Engineer: The site on this nucleotidyltransferase-like protein from Sulfurirhabdus autotrophica mixes greasy side chains with polar ones across strands and loops. How can a nanobody cover the former while satisfying the latter?

The target is: MRERIAQLAARMIAQDGMQDYSLAKRKAARQLGVNEIHSLPGNREIEQAIRAYQDMYQKNDHLIQLQLLRKAAYSYMRLLEKFNPYLVGPVLNGSASWNSDVNIQLATENVKEVELFLLARKIPYQSAIKRIKVGIEQHEIPVYKLLEDGVVIELAVVSPSFMHAMPKASAGGEALERAKVCQVALLIEQVE

The starting nanobody is: QVQLVESVGGLVQPGDSLRLSCAASGPTFRIKIYAWFRQVPGKEREFVSHINKDGETHYADSVEGRFTISRDSAKRTVYLQMNTLAPEDTAAYYCAAGYIDTSNYENVEWYASWGQGTLVTVSS

Predicted starting complex, target first:
């Protein structure tokens, strides 16, 4: 109950402009039906709740950053369309932060063709190997890392058969596990 | 966003030593490489030294044996120890950070964040 009072009081202060901590917590307690003076949060608890509310408020920039990452992903997926690109991971599912990578899977058997494509277009890349576990099996996936305006774009090259054989993410069958370029375009449009 | 701030440089005599530091702030866990570059007005920015997350270091031929790059992960700080300074070392020195451990560490394009630069003058 103290925590609920602190959260409501913090909203009154941070969002609604109330300046008096004592008034805010008494009003919050009244709205929640609490009459006990001993149940009221201290000023330190209110300050902590204000910081938590402001962290949510600053996370409005999270939606802006997610949109920028999705647009960067879309641009590269369009460029790489011949390699059957799929957006995966935090940028797709919306959990990305401003320090998240853009993860694109290229469904192709021809790893060397991907590298030649980047070279022909003079796109700087760093090659690497990503090791993933599927059950007890460890797989090595060729990866090309690009840097675009401070954003890391990771291109993982997987065979189409391996992509179909990968187990569903435990995060649920309702969410997209991977998205084609047209689905990414729809995600971008829904926010705009 | 990673921000980089270099220490104040200075005016020194030939043969002197000077230590530059570069403090990193923000999501520093993203940083895979640090580098120092330098620039004389009217010329292109020149690679000086590089250190990656594994502690591997590389130097331009012109400074190898005289300059040492190091890092202190706890302080989120990178250093450039410059010994046996000569007039040709006079330049603005820039700290840089990148998010990809690349073999092309001499190319400025691999660095996402840059300091504002600090002037080192070695009198002739």
């Amino acid at each position: 109950m103290r925590e609920r009072i602190a959260q409501l009081a913090a909203r009154m202060i941070a969002q609604d402009g109330m300046q008096d901590y004592s008034l805010a917590k008494r009003k919050a307690a009244r709205q929640l039906g609490v009459n006990e003076i001993h149940s009221l949060p201290g000023n330190r608890e209110i300050e902590q709740a204000i910081r938590a509310y402001q962290d949510m408020y600053q996370k409005n920039d999270h939606l802006i950053q997610l949109q920028l990452l999705r647009k960067a992903a879309y641009s590269y997926m369009r460029l790489l369309e011949k390699f059957n690109p799929y957006l995966v991971g935090p940028v797709l599912n919306g959990s990305a932060s401003w320090n998240s990578d853009v993860n694109i899977q290229l469904a192709t058997e021809n790893v060397k063709e991907v590298e030649l494509f980047l070279l022909a277009r003079k796109i700087p890349y760093q090659s690497a190997i990503k090791r993933i576990k599927v059950g007890i099996e460890q797989h090595e996936i060729p990866v090309y890392k690009l840097l675009e305006d401070g954003v890391v774009i990771e291109l993982a090259v997987v065979s189409p058969s391996f992509m179909h054989a990968m187990p569903k993410a435990s995060a649920g069958g309702e969410a997209l596990e991977r998205a084609k370029v047209c689905q990414v375009a729809l995600l971008i449009e829904q926010v705009e | 966003q990673v921000q980089l701030v270099e220490s104040v440089g200075g005016l020194v005599q030939p043969g002197d030593s000077l230590r530059l530091s570069c403090a990193a702030s923000g999501p520093t866990f993203r940083i895979k490489i640090y580098a120092w570059f330098r620039q004389v007005p009217g010329k292109e920015r020149e690679f000086v030294s590089h250190i990656n997350k594994d502690g591997e270091t590389h130097y331009a031929d012109s400074v190898e044996g005289r300059f040492t790059i190091s890092r202190d992960s706890a302080k989120r700080t990178v250093y450039l120890q410059m010994n046996t300074l000569a007039p040709e070392d006079t330049a603005a020195y820039y700290c840089a950070a990148g998010y990809i451990d690349t073999s092309n560490y001499e190319n400025v394009e691999w660095y996402a964040s840059w300091g504002q630069g600090t002037l080192v003058t070695v009198s002739s």

Analyst: All structures and binding changes here are computed, not measured. Numbering is sequential along each chain, with no antibody scheme. Each mutant is compared with the parent, the best design so far.

Engineer: Take R30M with E109R. In CDR1, R30 lies against target N99 and hydrogen-bonds to its backbone; in CDR3, E109 touches target P124. How does this mutant compare?

Analyst: It is predicted to fall far short of the parent, with no reliable pose. Methionine cannot donate arginine's hydrogen bond, but the charge reversal at 109 could also be responsible.

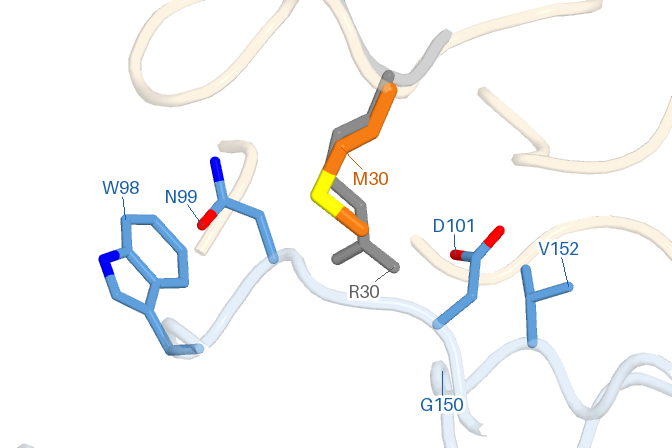
R30M overlaid on the parent's pose near target N99 and D101, with the old side chain gray, the new orange and target residues blue. Only one of the repeated predictions is pictured each time, with dashes for its possible hydrogen bonds; only those that persist from model to model count as bonds in the text.

Engineer: Is P27T with F29G favourable? Both CDR1 residues rest on target N99.

Analyst: The prediction is neutral, so the parent stays. T27 meets target D16, G17 and W98, and G29 bonds backbone to backbone with target D16. Binder R30 gains hydrogen bonds to target G17 and W98, and binder K32 to target Q19. The loop seems to exchange one foothold for a comparable one.

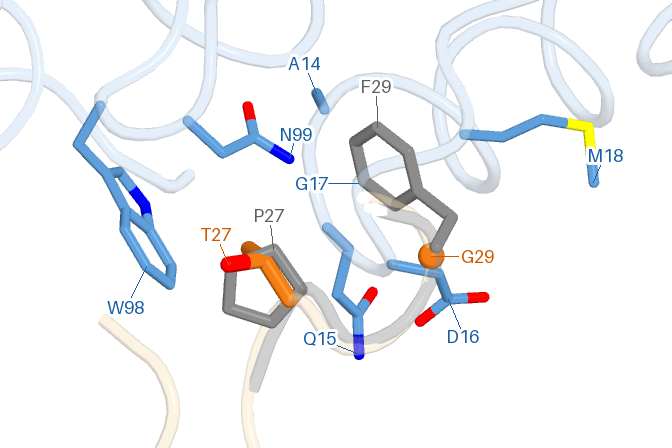
P27T and F29G near target D16, G17 and W98, with the parent overlaid on the new pose.

Engineer: What is the impact of R30A with A112F? R30 bonds to target N99, while A112 in CDR3 grazes target L147 and G150.

Analyst: Strongly negative in the model, which finds no convincing placement. Alanine gives up the bond, and phenylalanine may be too bulky for 112.

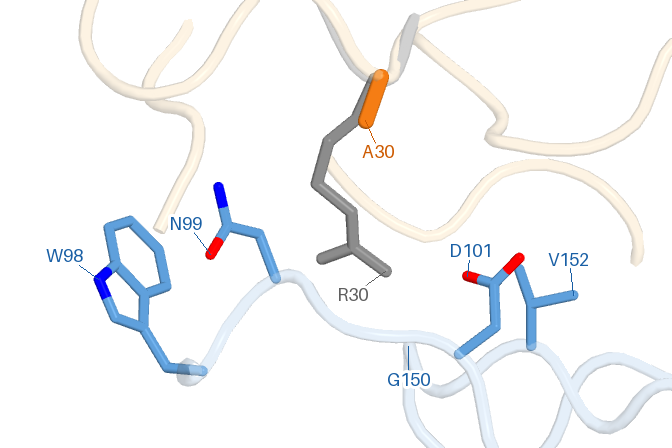
R30A overlaid on the parent's pose near target W98 and N99.

Engineer: Should R30Q with I100Y enhance or reduce affinity? R30 holds target N99, and I100 in CDR3 nestles against target Q126, K145, L146, L147 and V152.

Analyst: A large reduction is expected, and the pose is uncertain. Tyrosine may not fit isoleucine's snug surroundings, or glutamine may lack arginine's reach.

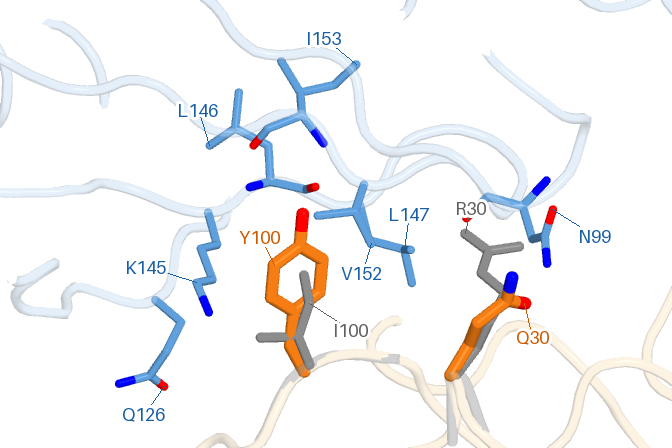
I100Y and R30Q overlaid on the parent's pose near target N99, Q126, L147 and V152.

Engineer: How do F29G, N107H and A112V together compare? F29 touches target N99, N107 in CDR3 has no steady partner, and A112 skims target L147 and G150.

Analyst: This mutant is predicted to outperform the parent and replaces it. V112 now sits against target L147 and G150, while G29 and H107 make no lasting contact. Binder I100 loses target L146, and binder E109 loses target P124. Valine plausibly fills a small hydrophobic gap, though its contribution is not isolated.

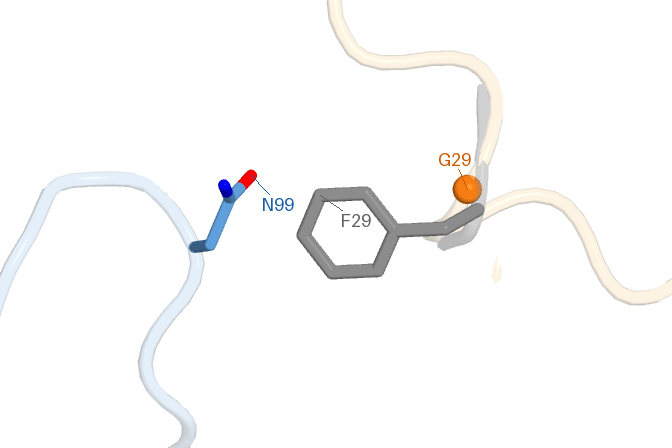
F29G beside target N99.

Engineer: Is T102V with E109Q favourable? T102 in CDR3 touches and hydrogen-bonds to target Q126; E109 now just brushes target L147.

Analyst: Yes, by prediction, and it becomes the parent. V102 keeps the contact without the bond, Q109 reaches target P124, and binder W110 gains packing against target L147. The hydroxyl appears dispensable, and an uncharged 109 may settle more easily beside nonpolar residues.

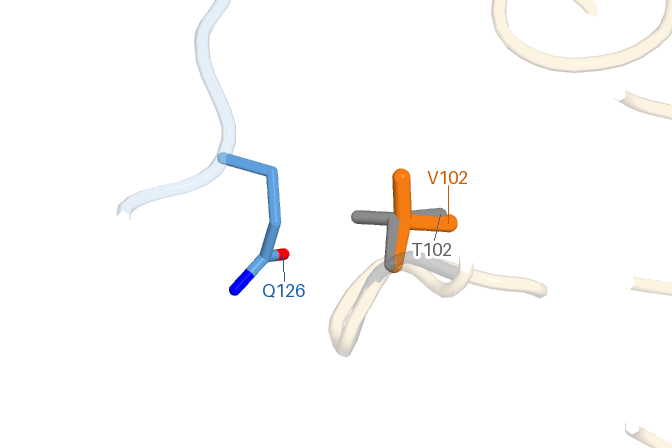
T102V beside target Q126.

Engineer: What about R30Q with D101I? R30 bonds to target N99 and now forms a salt bridge with target D101. The binder's own D101, in CDR3, grazes target Q126.

Analyst: The computed impact is strongly negative, with no dependable pose. Glutamine cannot form a salt bridge, and isoleucine might disturb CDR3.

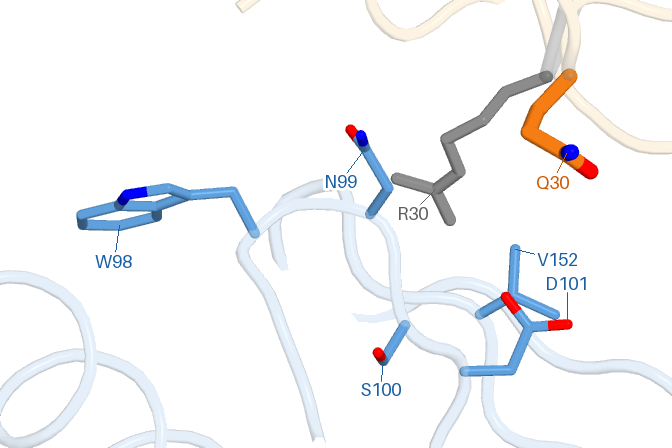
R30Q overlaid on the parent's pose near target N99 and D101.

Engineer: Would V102I with V112I raise or lower affinity? V102 leans on target Q126, and V112 on target L147 and G150.

Analyst: It is expected to lower it sharply, leaving no trustworthy pose. Each substitution adds just one carbon, which suggests that at least one position has little spare room.

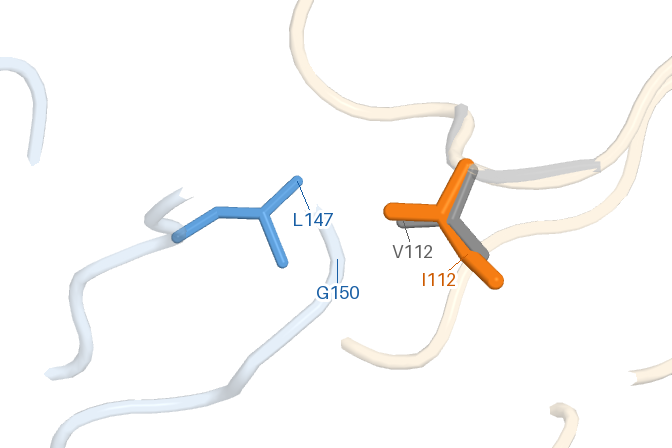
V112I overlaid on the parent's pose near target L147 and G150.

Engineer: How does R30T with I100V compare? R30 engages target N99 and D101; I100 contacts target Q126, K145 and V152.

Analyst: It falls far below the parent in predicted affinity, and its placement is unresolved. Both side chains shorten, so either could lose its reach.

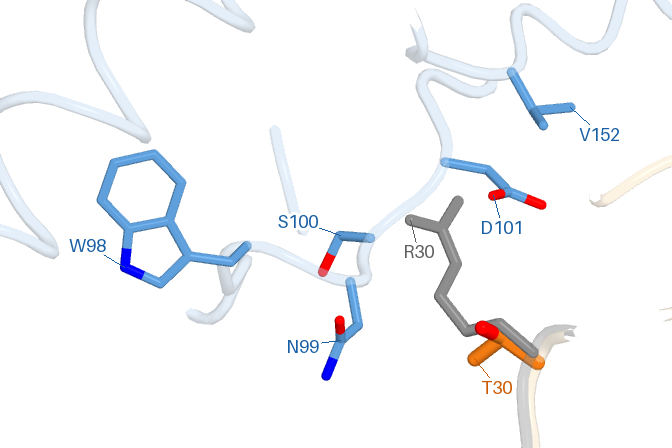
R30T overlaid on the parent's pose near target N99 and D101.

Engineer: Is Y99P with S103D favourable? In CDR3, Y99 touches target V152, and the S103 backbone hydrogen-bonds to target Q126.

Analyst: The model says yes, making this the parent. P99 covers target L147 as well as V152. D103 keeps the backbone bond and adds a side-chain bond to target Q126, although binder R30 loses its salt bridge. Proline may stiffen the loop, while the carboxylate suits glutamine's amide.

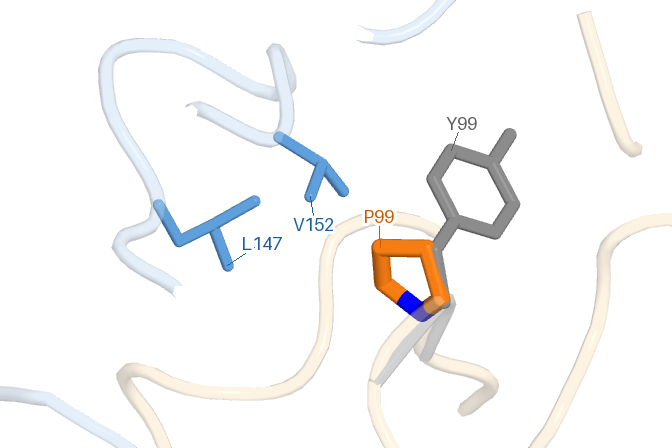
Y99P near target L147 and V152, with the parent overlaid on the new pose.

Engineer: What is the effect of R30L with D103P? R30 now simply rests on target N99, while D103 bonds to target Q126 through backbone and side chain.

Analyst: Very negative, the model suggests, with no credible pose. Proline has neither a carboxylate nor a backbone NH, so it may undo the pairing with target Q126. Leucine could contribute too.

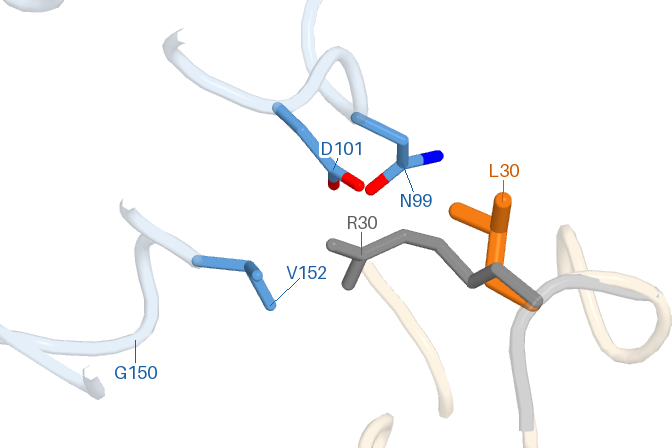
R30L overlaid on the parent's pose near target N99 and D101.

Engineer: Is R30K with D103L enhancing or reducing? The original residues meet target N99 and Q126, respectively.

Analyst: Expected to be reducing. K30 still touches target N99, and L103 retains only the backbone bond to target Q126. The missing side-chain bond may explain it, though lysine may also be an imperfect stand-in.

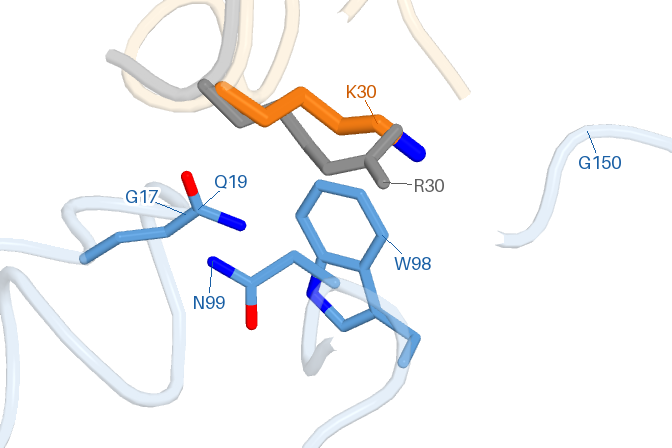
R30K near target W98 and N99, with the parent overlaid on the new pose.

Engineer: How does P99M with D103S compare? P99 lies on target L147 and V152, and D103 bonds to target Q126.

Analyst: It is predicted to trail far behind. M99 hardly reaches target V152, and S103 keeps just the backbone bond. Losing hydrophobic cover and a polar bond together probably accounts for it.

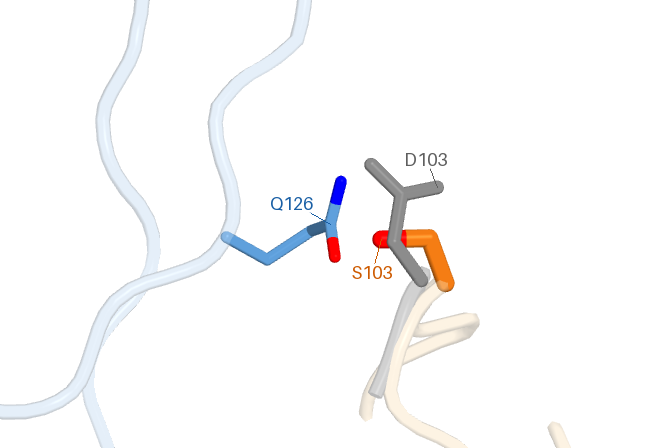
D103S beside target Q126.

Engineer: Is R30S with P99I favourable? R30 touches target N99; P99 touches target L147 and V152.

Analyst: No, it is modelled as highly unfavourable. S30 only skims target W98 and N99, while I99 keeps proline's partners. Binder D103 gains packing on target Q126, but binder V112 loses target G150. Arginine's length or proline's rigidity may be what is missing.

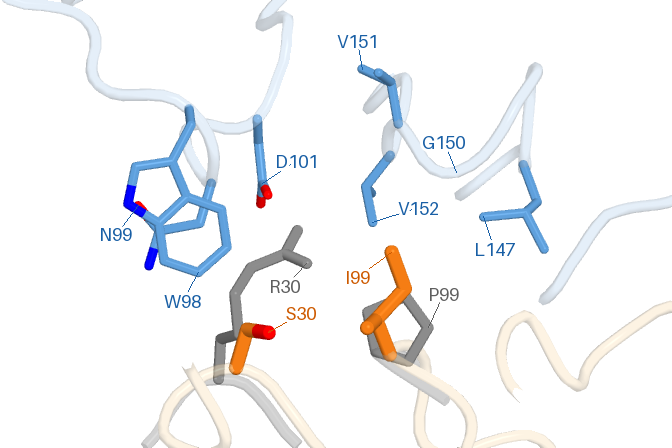
R30S and P99I near target W98, N99, L147 and V152.

Engineer: What is the impact of I33M in CDR1 with E56N in CDR2? Neither original residue steadily touches the target.

Analyst: Most likely negligible by prediction, so the parent stays. Neither replacement makes steady contact either, which fits positions outside the interface.

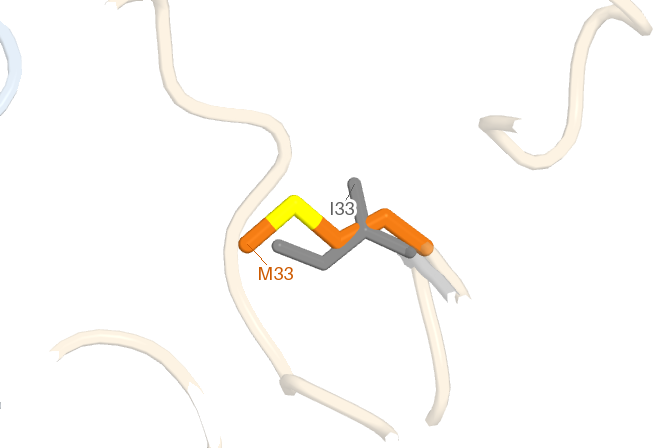
I33M, with the parent overlaid on the new pose and no target residue close enough to draw.

Engineer: Which design comes out best?

Analyst: The one carrying F29G, Y99P, T102V, S103D, N107H, E109Q and A112V. It is predicted to bind far better than the start, with a confidently modelled interface.

Its sequence is: QVQLVESVGGLVQPGDSLRLSCAASGPTGRIKIYAWFRQVPGKEREFVSHINKDGETHYADSVEGRFTISRDSAKRTVYLQMNTLAPEDTAAYYCAAGPIDVDNYEHVQWYVSWGQGTLVTVSS

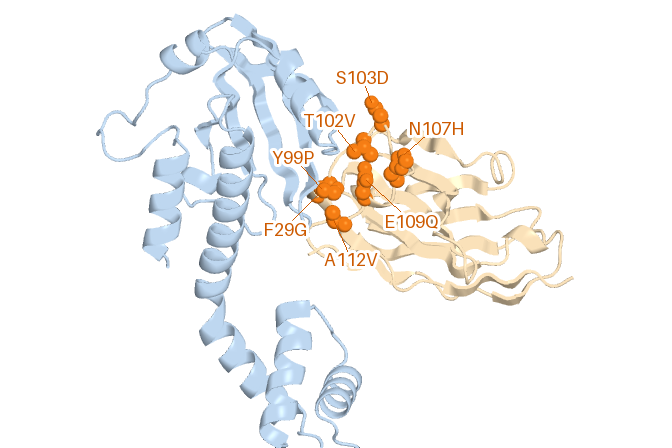
The final complex, with the target pale blue, the binder pale orange and substituted side chains as orange spheres.

Engineer: So what does this target want?

Analyst: The predictions favor closely fitted hydrophobic side chains in CDR3: P99 on target L147 and V152, I100 on target Q126, K145 and V152, and V112 on target L147 and G150. Binder W110 covers target P124, Y125 and L147, with neutral Q109 also on P124. Target Q126 suits compact V102 and a hydrogen-bond acceptor, D103. At the loop bearing target W98 and N99, binder Q1 and P27 touch the tryptophan and R30 the asparagine.

The predictions argue against replacing R30 or P99, resizing I100, enlarging both valines, or removing the carboxylate at 103. Since every substitution comes with at least one other, these preferences remain inferences from combinations.